The target is an AlpA family transcriptional regulator from Desulfopila sp. IMCC35006.

Target sequence: MKRVDARSEQSVSKGFYRLPQIIGDRKANPPIEPLLPISRSAFYAGIKKHIYPAPIRLSARVSLWRVEDITRLLEDLGNNKSN

Starting minibinder: PPPASGYDAAAYVEELMKSEVTESEVIQDKPDLEELKRMREENPEEAEEKSEPIRIVISMMNAIIAVYEAKKAAQ

Predicted complex (target, then binder):
């Protein structure tokens, strides 16, 4: 068994995003700023095309995305490294 | 308990204290939190299979609610 929390050199305060933290929510009070300012339908279309990471579904109402996967997506979009 | 995917609840609370937690997040998170708790009780085998993300997101939801309530009380 291996100690992984200190071993991967950046065990930061990572967790999961839900959809409003990714694409924002202008109806929130106050509004939630998007990390990726696209529509909900565009985000799910990108998931189907394998451009965006698929969610971890916990229930009918709760879907999660790993912070690492979203961070990598944003880096890839800004750097144009994947293809 | 095994370490989660780098999640640190204390660090997350610190981030929330520095940011503006919205009332809308609390309104959305309360029923979702109850659904997840109910799912653990009613479907323990499925909940065990997904135990790590469930524990982490419940911790995050509780932190959001607690920070919002603390900031509101401090006004």
């Amino acid at each position: 068994m291996k100690r992984v929390d200190a071993r991967s050199e950046q065990s930061v305060s990572k967790g999961f995003y839900r959809l409003p933290q990714i694409i924002g929510d202008r109806k929130a009070n106050p509004p939630i700023e998007p990390l990726l300012p696209i529509s909900r339908s565009a985000f799910y279309a990108g998931i189907k095309k394998h451009i965006y990471p698929a969610p971890i579904r916990l229930s009918a109402r709760v879907s999660l995305w790993r912070v690492e996967d979203i961070t990598r997506l944003l880096e890839d979009l800004g750097n144009n490294k994947s293809n | 308990p095994p370490p989660a995917s780098g999640y640190d609840a204390a660090a997350y609370v610190e981030e929330l204290m520095k940011s503006e937690v919205t009332e809308s997040e609390v309104i959305q998170d309360k029923p979702d939190l109850e659904e997840l708790k109910r799912m653990r009780e009613e479907n323990p085998e499925e909940a065990e299979e997904k135990s790590e993300p469930i524990r982490i997101v419940i911790s995050m939801m509780n932190a959001i609610i607690a920070v919002y309530e603390a900031k509101k009380a401090a006004q």

Every structure and outcome here is a computed prediction, and none comes from a measurement.

## Candidate 1

Problem: Binder D29 and D32 form salt bridges with target R18 and R61, respectively. D32 also meets target V62, and binder V57 rests against target L64. Would D29G/D32E/V57A outcompete the starting design?

Solution: No, it is predicted to lose. The binder docks differently, with E32 against target L58 and A57 still against L64. Losing both salt bridges may contribute.

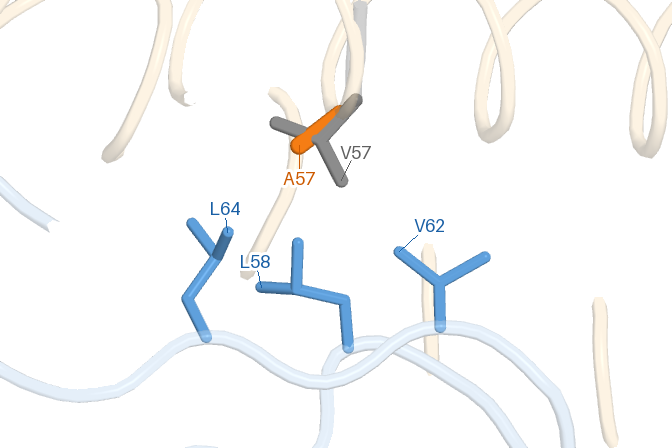
V57A near target L58, V62 and L64, with the old binder laid onto the new pose (old side chain gray, new orange, target residues blue). Only one of the repeated predictions is pictured each time, with dashes for its possible hydrogen bonds; the text goes by what most predictions agree on, which may be fewer bonds.

## Candidate 2

Problem: Binder E25 hydrogen-bonds to target Q21, while binder D8 and M61 graze target K14 and R18. Would switching to D8L/E25S/M61Q improve the design?

Solution: No, a large setback is predicted. No reliable pose emerges, so contacts cannot show which mutation is responsible.

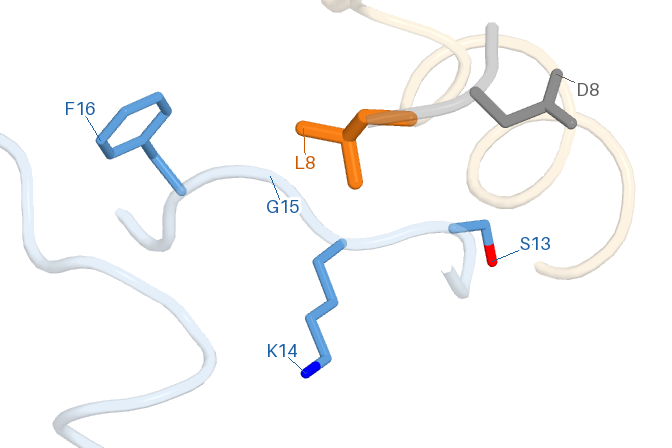
D8L laid onto the earlier pose, near target S13, K14, G15 and F16.

## Candidate 3

Problem: Binder P31, in helix 2, has no steady target contact. Is the effect of P31K on affinity positive, negative, or null?

Solution: Positive, as modelled, and P31K is carried forward. K31 only brushes target R61, while binder P53 gains contact with target I56. Proline lacks the backbone hydrogen that helices use for bonding, so replacing it may steady helix 2.

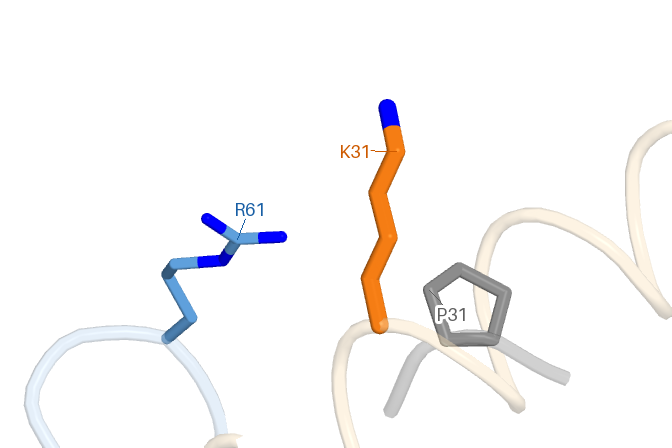
P31K beside target R61.

## Candidate 4

Problem: In binder helix 3, E52 forms a salt bridge with target R66, P53 lies against target F16 and I56, and I64 grazes target R18. Would E52D/P53S/I64V outcompete the best design so far?

Solution: No, it is expected to lose badly. Its placement becomes uncertain. Aspartate may be too short for the bridge, and serine may suit the nonpolar patch poorly.

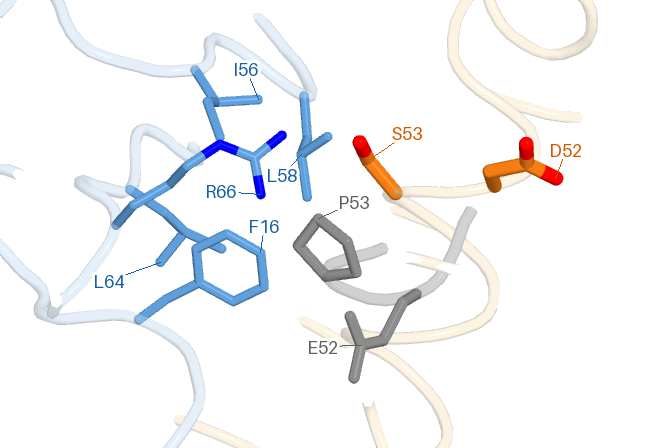
P53S and E52D near target F16, I56 and R66.

## Candidate 5

Problem: Binder loop residue G6 lightly touches target S13. Would adopting G6A improve the design?

Solution: No, the predicted change is lateral, and G6 stays. A6 skims target V12, S13 and K14, probably too lightly to matter.

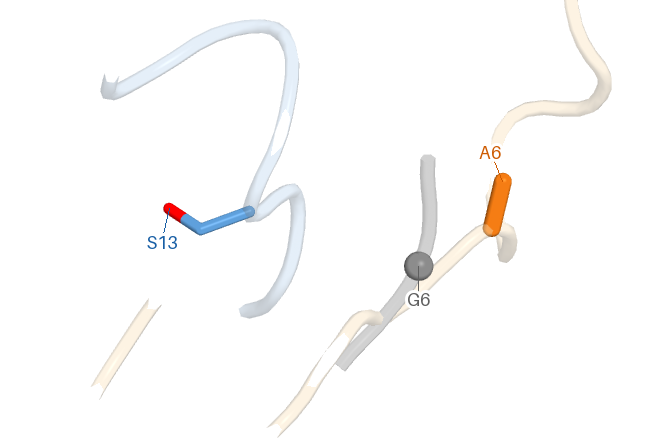
G6A beside target S13.

## Candidate 6

Problem: Binder K31 grazes target R61, M39 grazes target L58, and M61 grazes target R18 and V62. Is the effect of K31Y/M39I/M61Q on affinity positive, negative, or null?

Solution: Strongly negative in the prediction, with no dependable pose. Such light contacts do not explain the loss, though Candidate 2 also contains M61Q.

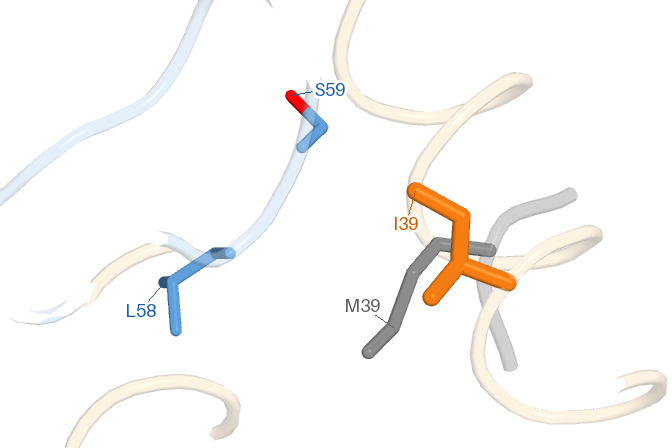
M39I near target L58 and S59.

## Candidate 7

Problem: In binder helix 2, D29 pairs with target R18, while Q28 and K31 brush target R61. Would Q28H/D29V/K31R outcompete the best design so far?

Solution: No, it is predicted to lose. H28 and R31 make no steady contact, and V29 hardly reaches target R18. Depriving that arginine of a polar partner is a plausible cost.

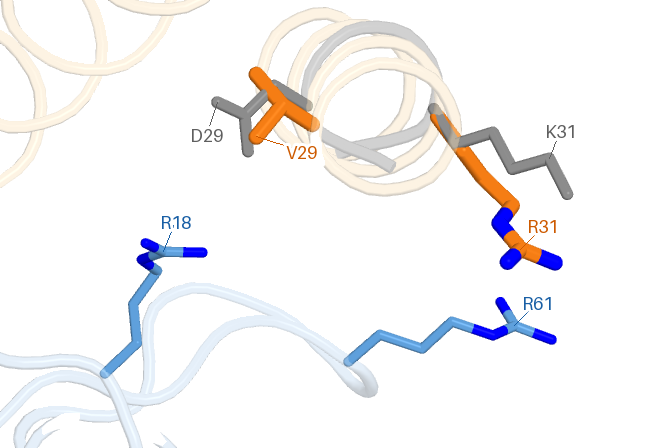
K31R and D29V near target R18 and R61.

## Candidate 8

Problem: Binder V57, in helix 3, sits against target L64. Would V57A alone improve the design?

Solution: No, it is a computed setback. A57 only skims target L58 and L64, suggesting that this hydrophobic surface needs valine's extra bulk. The same mutation may explain part of Candidate 1's loss.

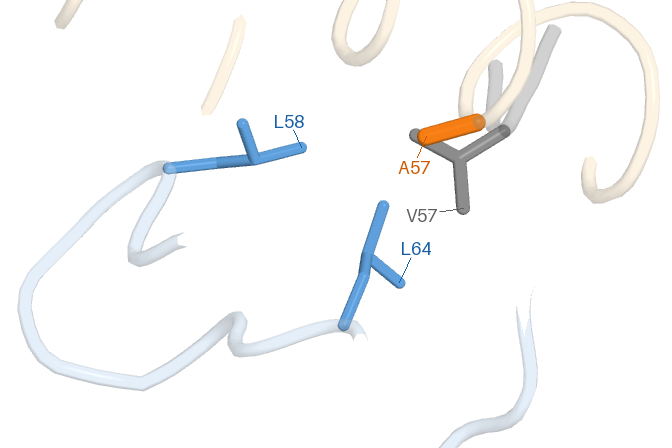
V57A near target L58 and L64.

## Candidate 9

Problem: Binder E20 rests on target P30, P53 on target F16 and I56, and I54 on target L58. Is the effect of E20M/P53M/I54V on affinity positive, negative, or null?

Solution: Negative, by a large predicted margin. The pose shifts: M20 leaves target P30, M53 meets target F16 and L58, and V54 scarcely reaches L58. Altered side-chain sizes may unseat helix 3.

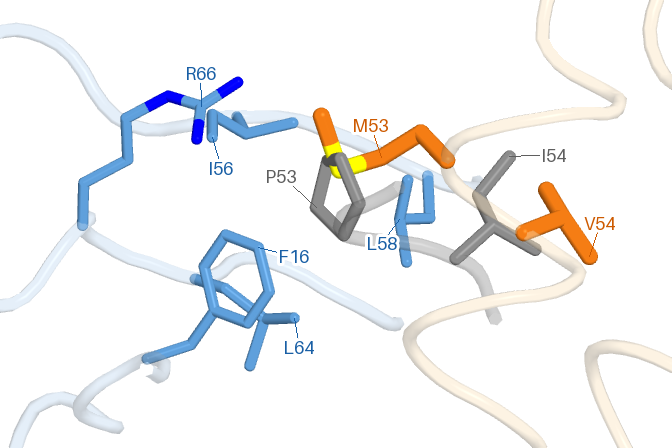
P53M and I54V near target F16, I56 and L58.

## Candidate 10

Problem: Binder S5 grazes target S11 and S13, P53 contacts target F16 and I56, and M60 covers target G15. Would S5Y/P53V/M60L outcompete the best design so far?

Solution: No, it is expected to fall far behind, and no convincing pose is found. Another loss on replacing P53 hints that its compact ring fits here, although accompanying mutations cloud each case.

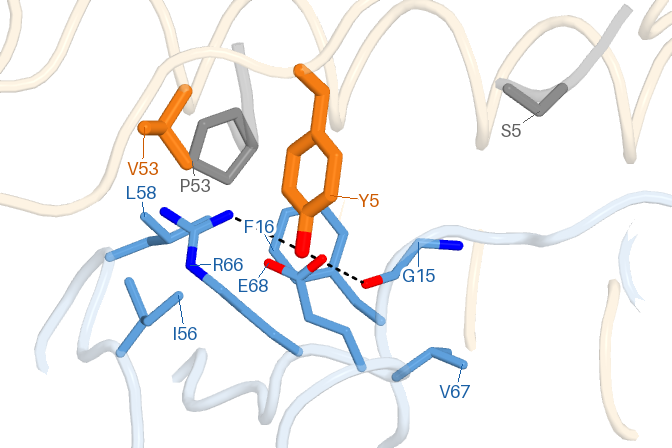
P53V and S5Y with target G15, F16 and I56.

## Candidate 11

Problem: Binder E52 bridges to target R66, I54 contacts target L58, and M60 lies over target G15. Would switching to E52V/I54L/M60K improve the design?

Solution: No, the prediction is a severe setback, without a trustworthy pose. Removing an acid and adding lysine may be unfavorable near target R66 and K14, both positively charged.

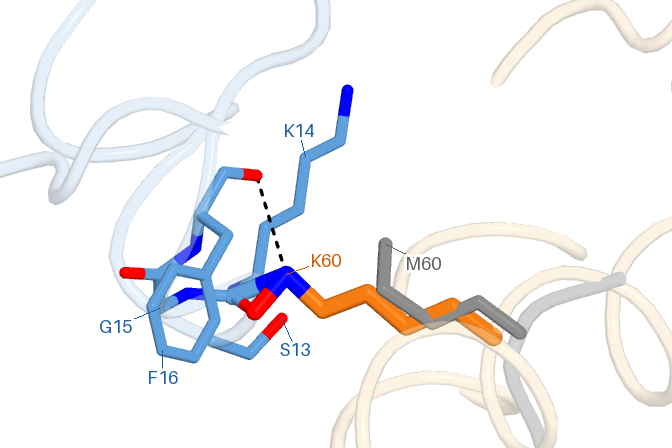
M60K near target S13, K14, G15 and F16.

## Candidate 12

Problem: Binder M61, in helix 3, lightly touches target R18 and V62. Is the effect of M61F on affinity positive, negative, or null?

Solution: Strongly negative, as computed. F61 presses against target V62, but the pose shifts and contacts with target G15, P30 and I56 are lost. The rigid ring probably cannot fit where flexible methionine does.

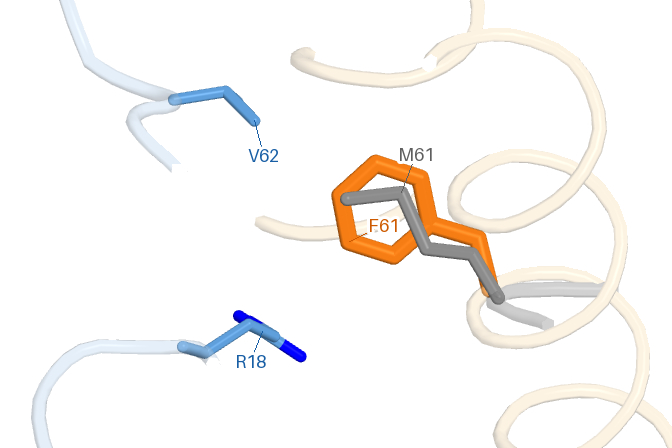
M61F near target R18 and V62.

## Candidate 13

Problem: Binder R40 has no steady target contact, I54 meets target L58, and M60 meets target G15. Would R40I/I54L/M60Q outcompete the best design so far?

Solution: Yes, it is predicted to win, and all three mutations are kept. Q60 hydrogen-bonds to the backbone of target F16, L54 still meets target L58, and I40 makes no steady contact. The amide's new bond may explain the gain, though it is not tested alone. I54L now seems an unlikely sole cause of Candidate 11's loss.

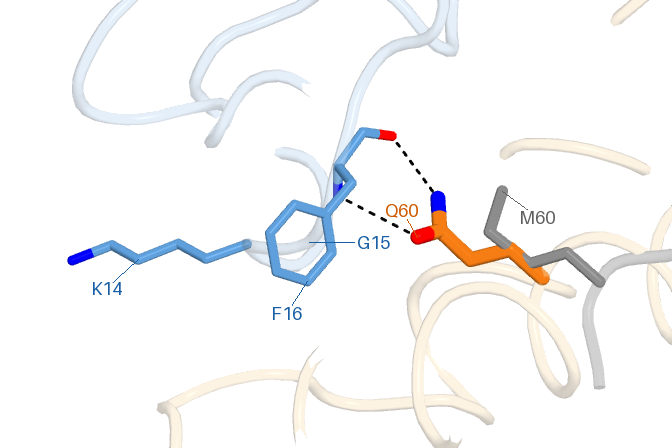
M60Q near target K14, G15 and F16.

## Candidate 14

Problem: In the binder's loops, Y7 lies along target S13, K14 and G15, E20 meets target P30, and T22 meets target N29 and P30. Would adopting Y7N/E20V/T22D improve the design?

Solution: No, it is a modelled setback. N7 loses steady contact, V20 only skims target N29 and P30, and D22 retains just N29. Binder Q60 also loses its hydrogen bond. Reduced packing against the target's loops is a likely cause.

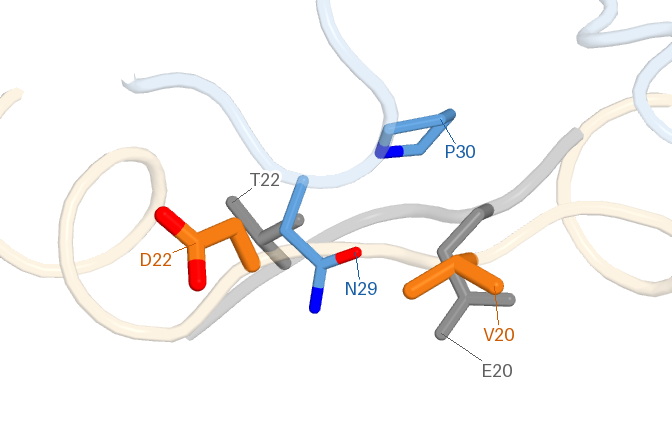
T22D and E20V near target N29 and P30.

## Candidate 15

Problem: Binder loop residue S5 has no lasting target contact. Is the effect of S5T on affinity positive, negative, or null?

Solution: Essentially null in the prediction, so S5 stays. T5 also finds no steady partner, which probably explains the tie.

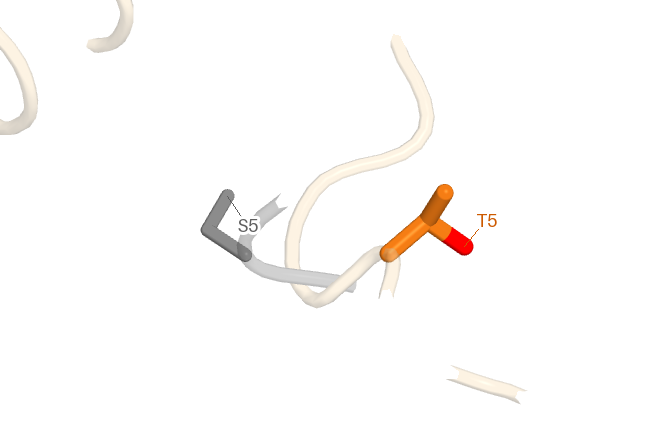
S5T, with the old binder laid onto the new pose and no target residue close enough to draw.

## Candidate 16

Problem: In binder helix 2, S24 has no steady contact and D29 pairs with target R18. Binder E35 forms a salt bridge with target R61 and hydrogen-bonds to target S59 and the backbone of A60 and R61. Would S24A/D29S/E35D outcompete the best design so far?

Solution: Yes, it is expected to, and all three mutations are kept. A24 nestles against target P30 and I32, S29 hydrogen-bonds to target R18, and D35 keeps the bond to target S59 and the packing against R61. Binder Q28 and M39 gain contacts with target P20 and S59. Closer packing may outweigh the salt bridges lost at binder positions 29, 35 and 52.

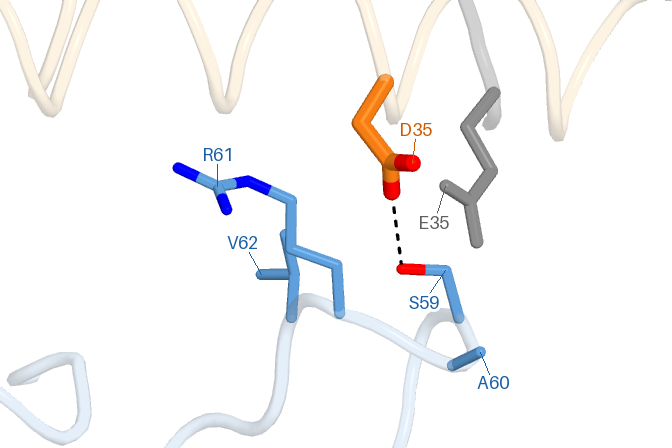
E35D near target S59, A60, R61 and V62.

## What the target wants

The best design overall carries S24A/D29S/P31K/E35D/R40I/I54L/M60Q. It is predicted to be far better than the start, with a confidently modelled interface.

Final sequence: PPPASGYDAAAYVEELMKSEVTEAEVIQSKKDLEDLKRMIEENPEEAEEKSEPLRIVISQMNAIIAVYEAKKAAQ

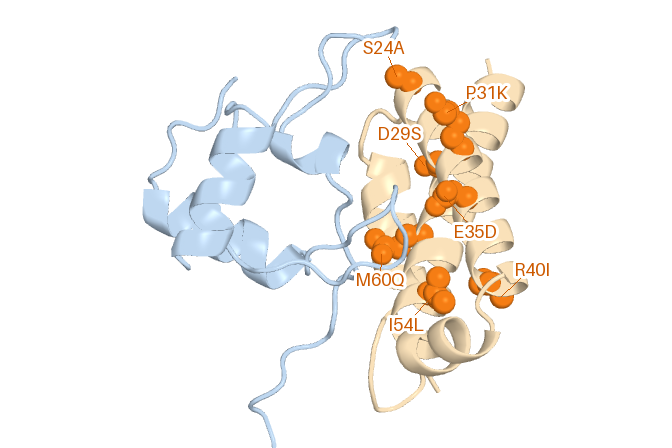
The final complex, with the target pale blue, the binder pale orange and side chains that differ from the start as orange spheres.

The predictions favor a closely fitted hydrophobic core: binder P53 and I56 on target F16, binder L36, M39 and L54 on target L58, and binder V57 on target L64. At the edges, they favor the binder's aromatic Y7 along target S13 to G15 and its small A24 against target P30 and I32.

Around this core, the favored design supplies polar partners. Binder S29 engages target R18, acidic D32 pairs with target R18 and R61, and D35 bonds to target S59. Binder K50 and Q60 bond to the target backbone at R57 and F16. These individual roles are mostly inferred from contacts and grouped mutations.

Single mutations give the clearest predicted warnings: avoid proline at binder position 31, alanine at 57 and phenylalanine at 61. With less certainty, the predictions also disfavor replacing binder P53 or Y7, placing glutamine at 61, placing leucine or lysine at 60, and leaving position 29 without a polar side chain.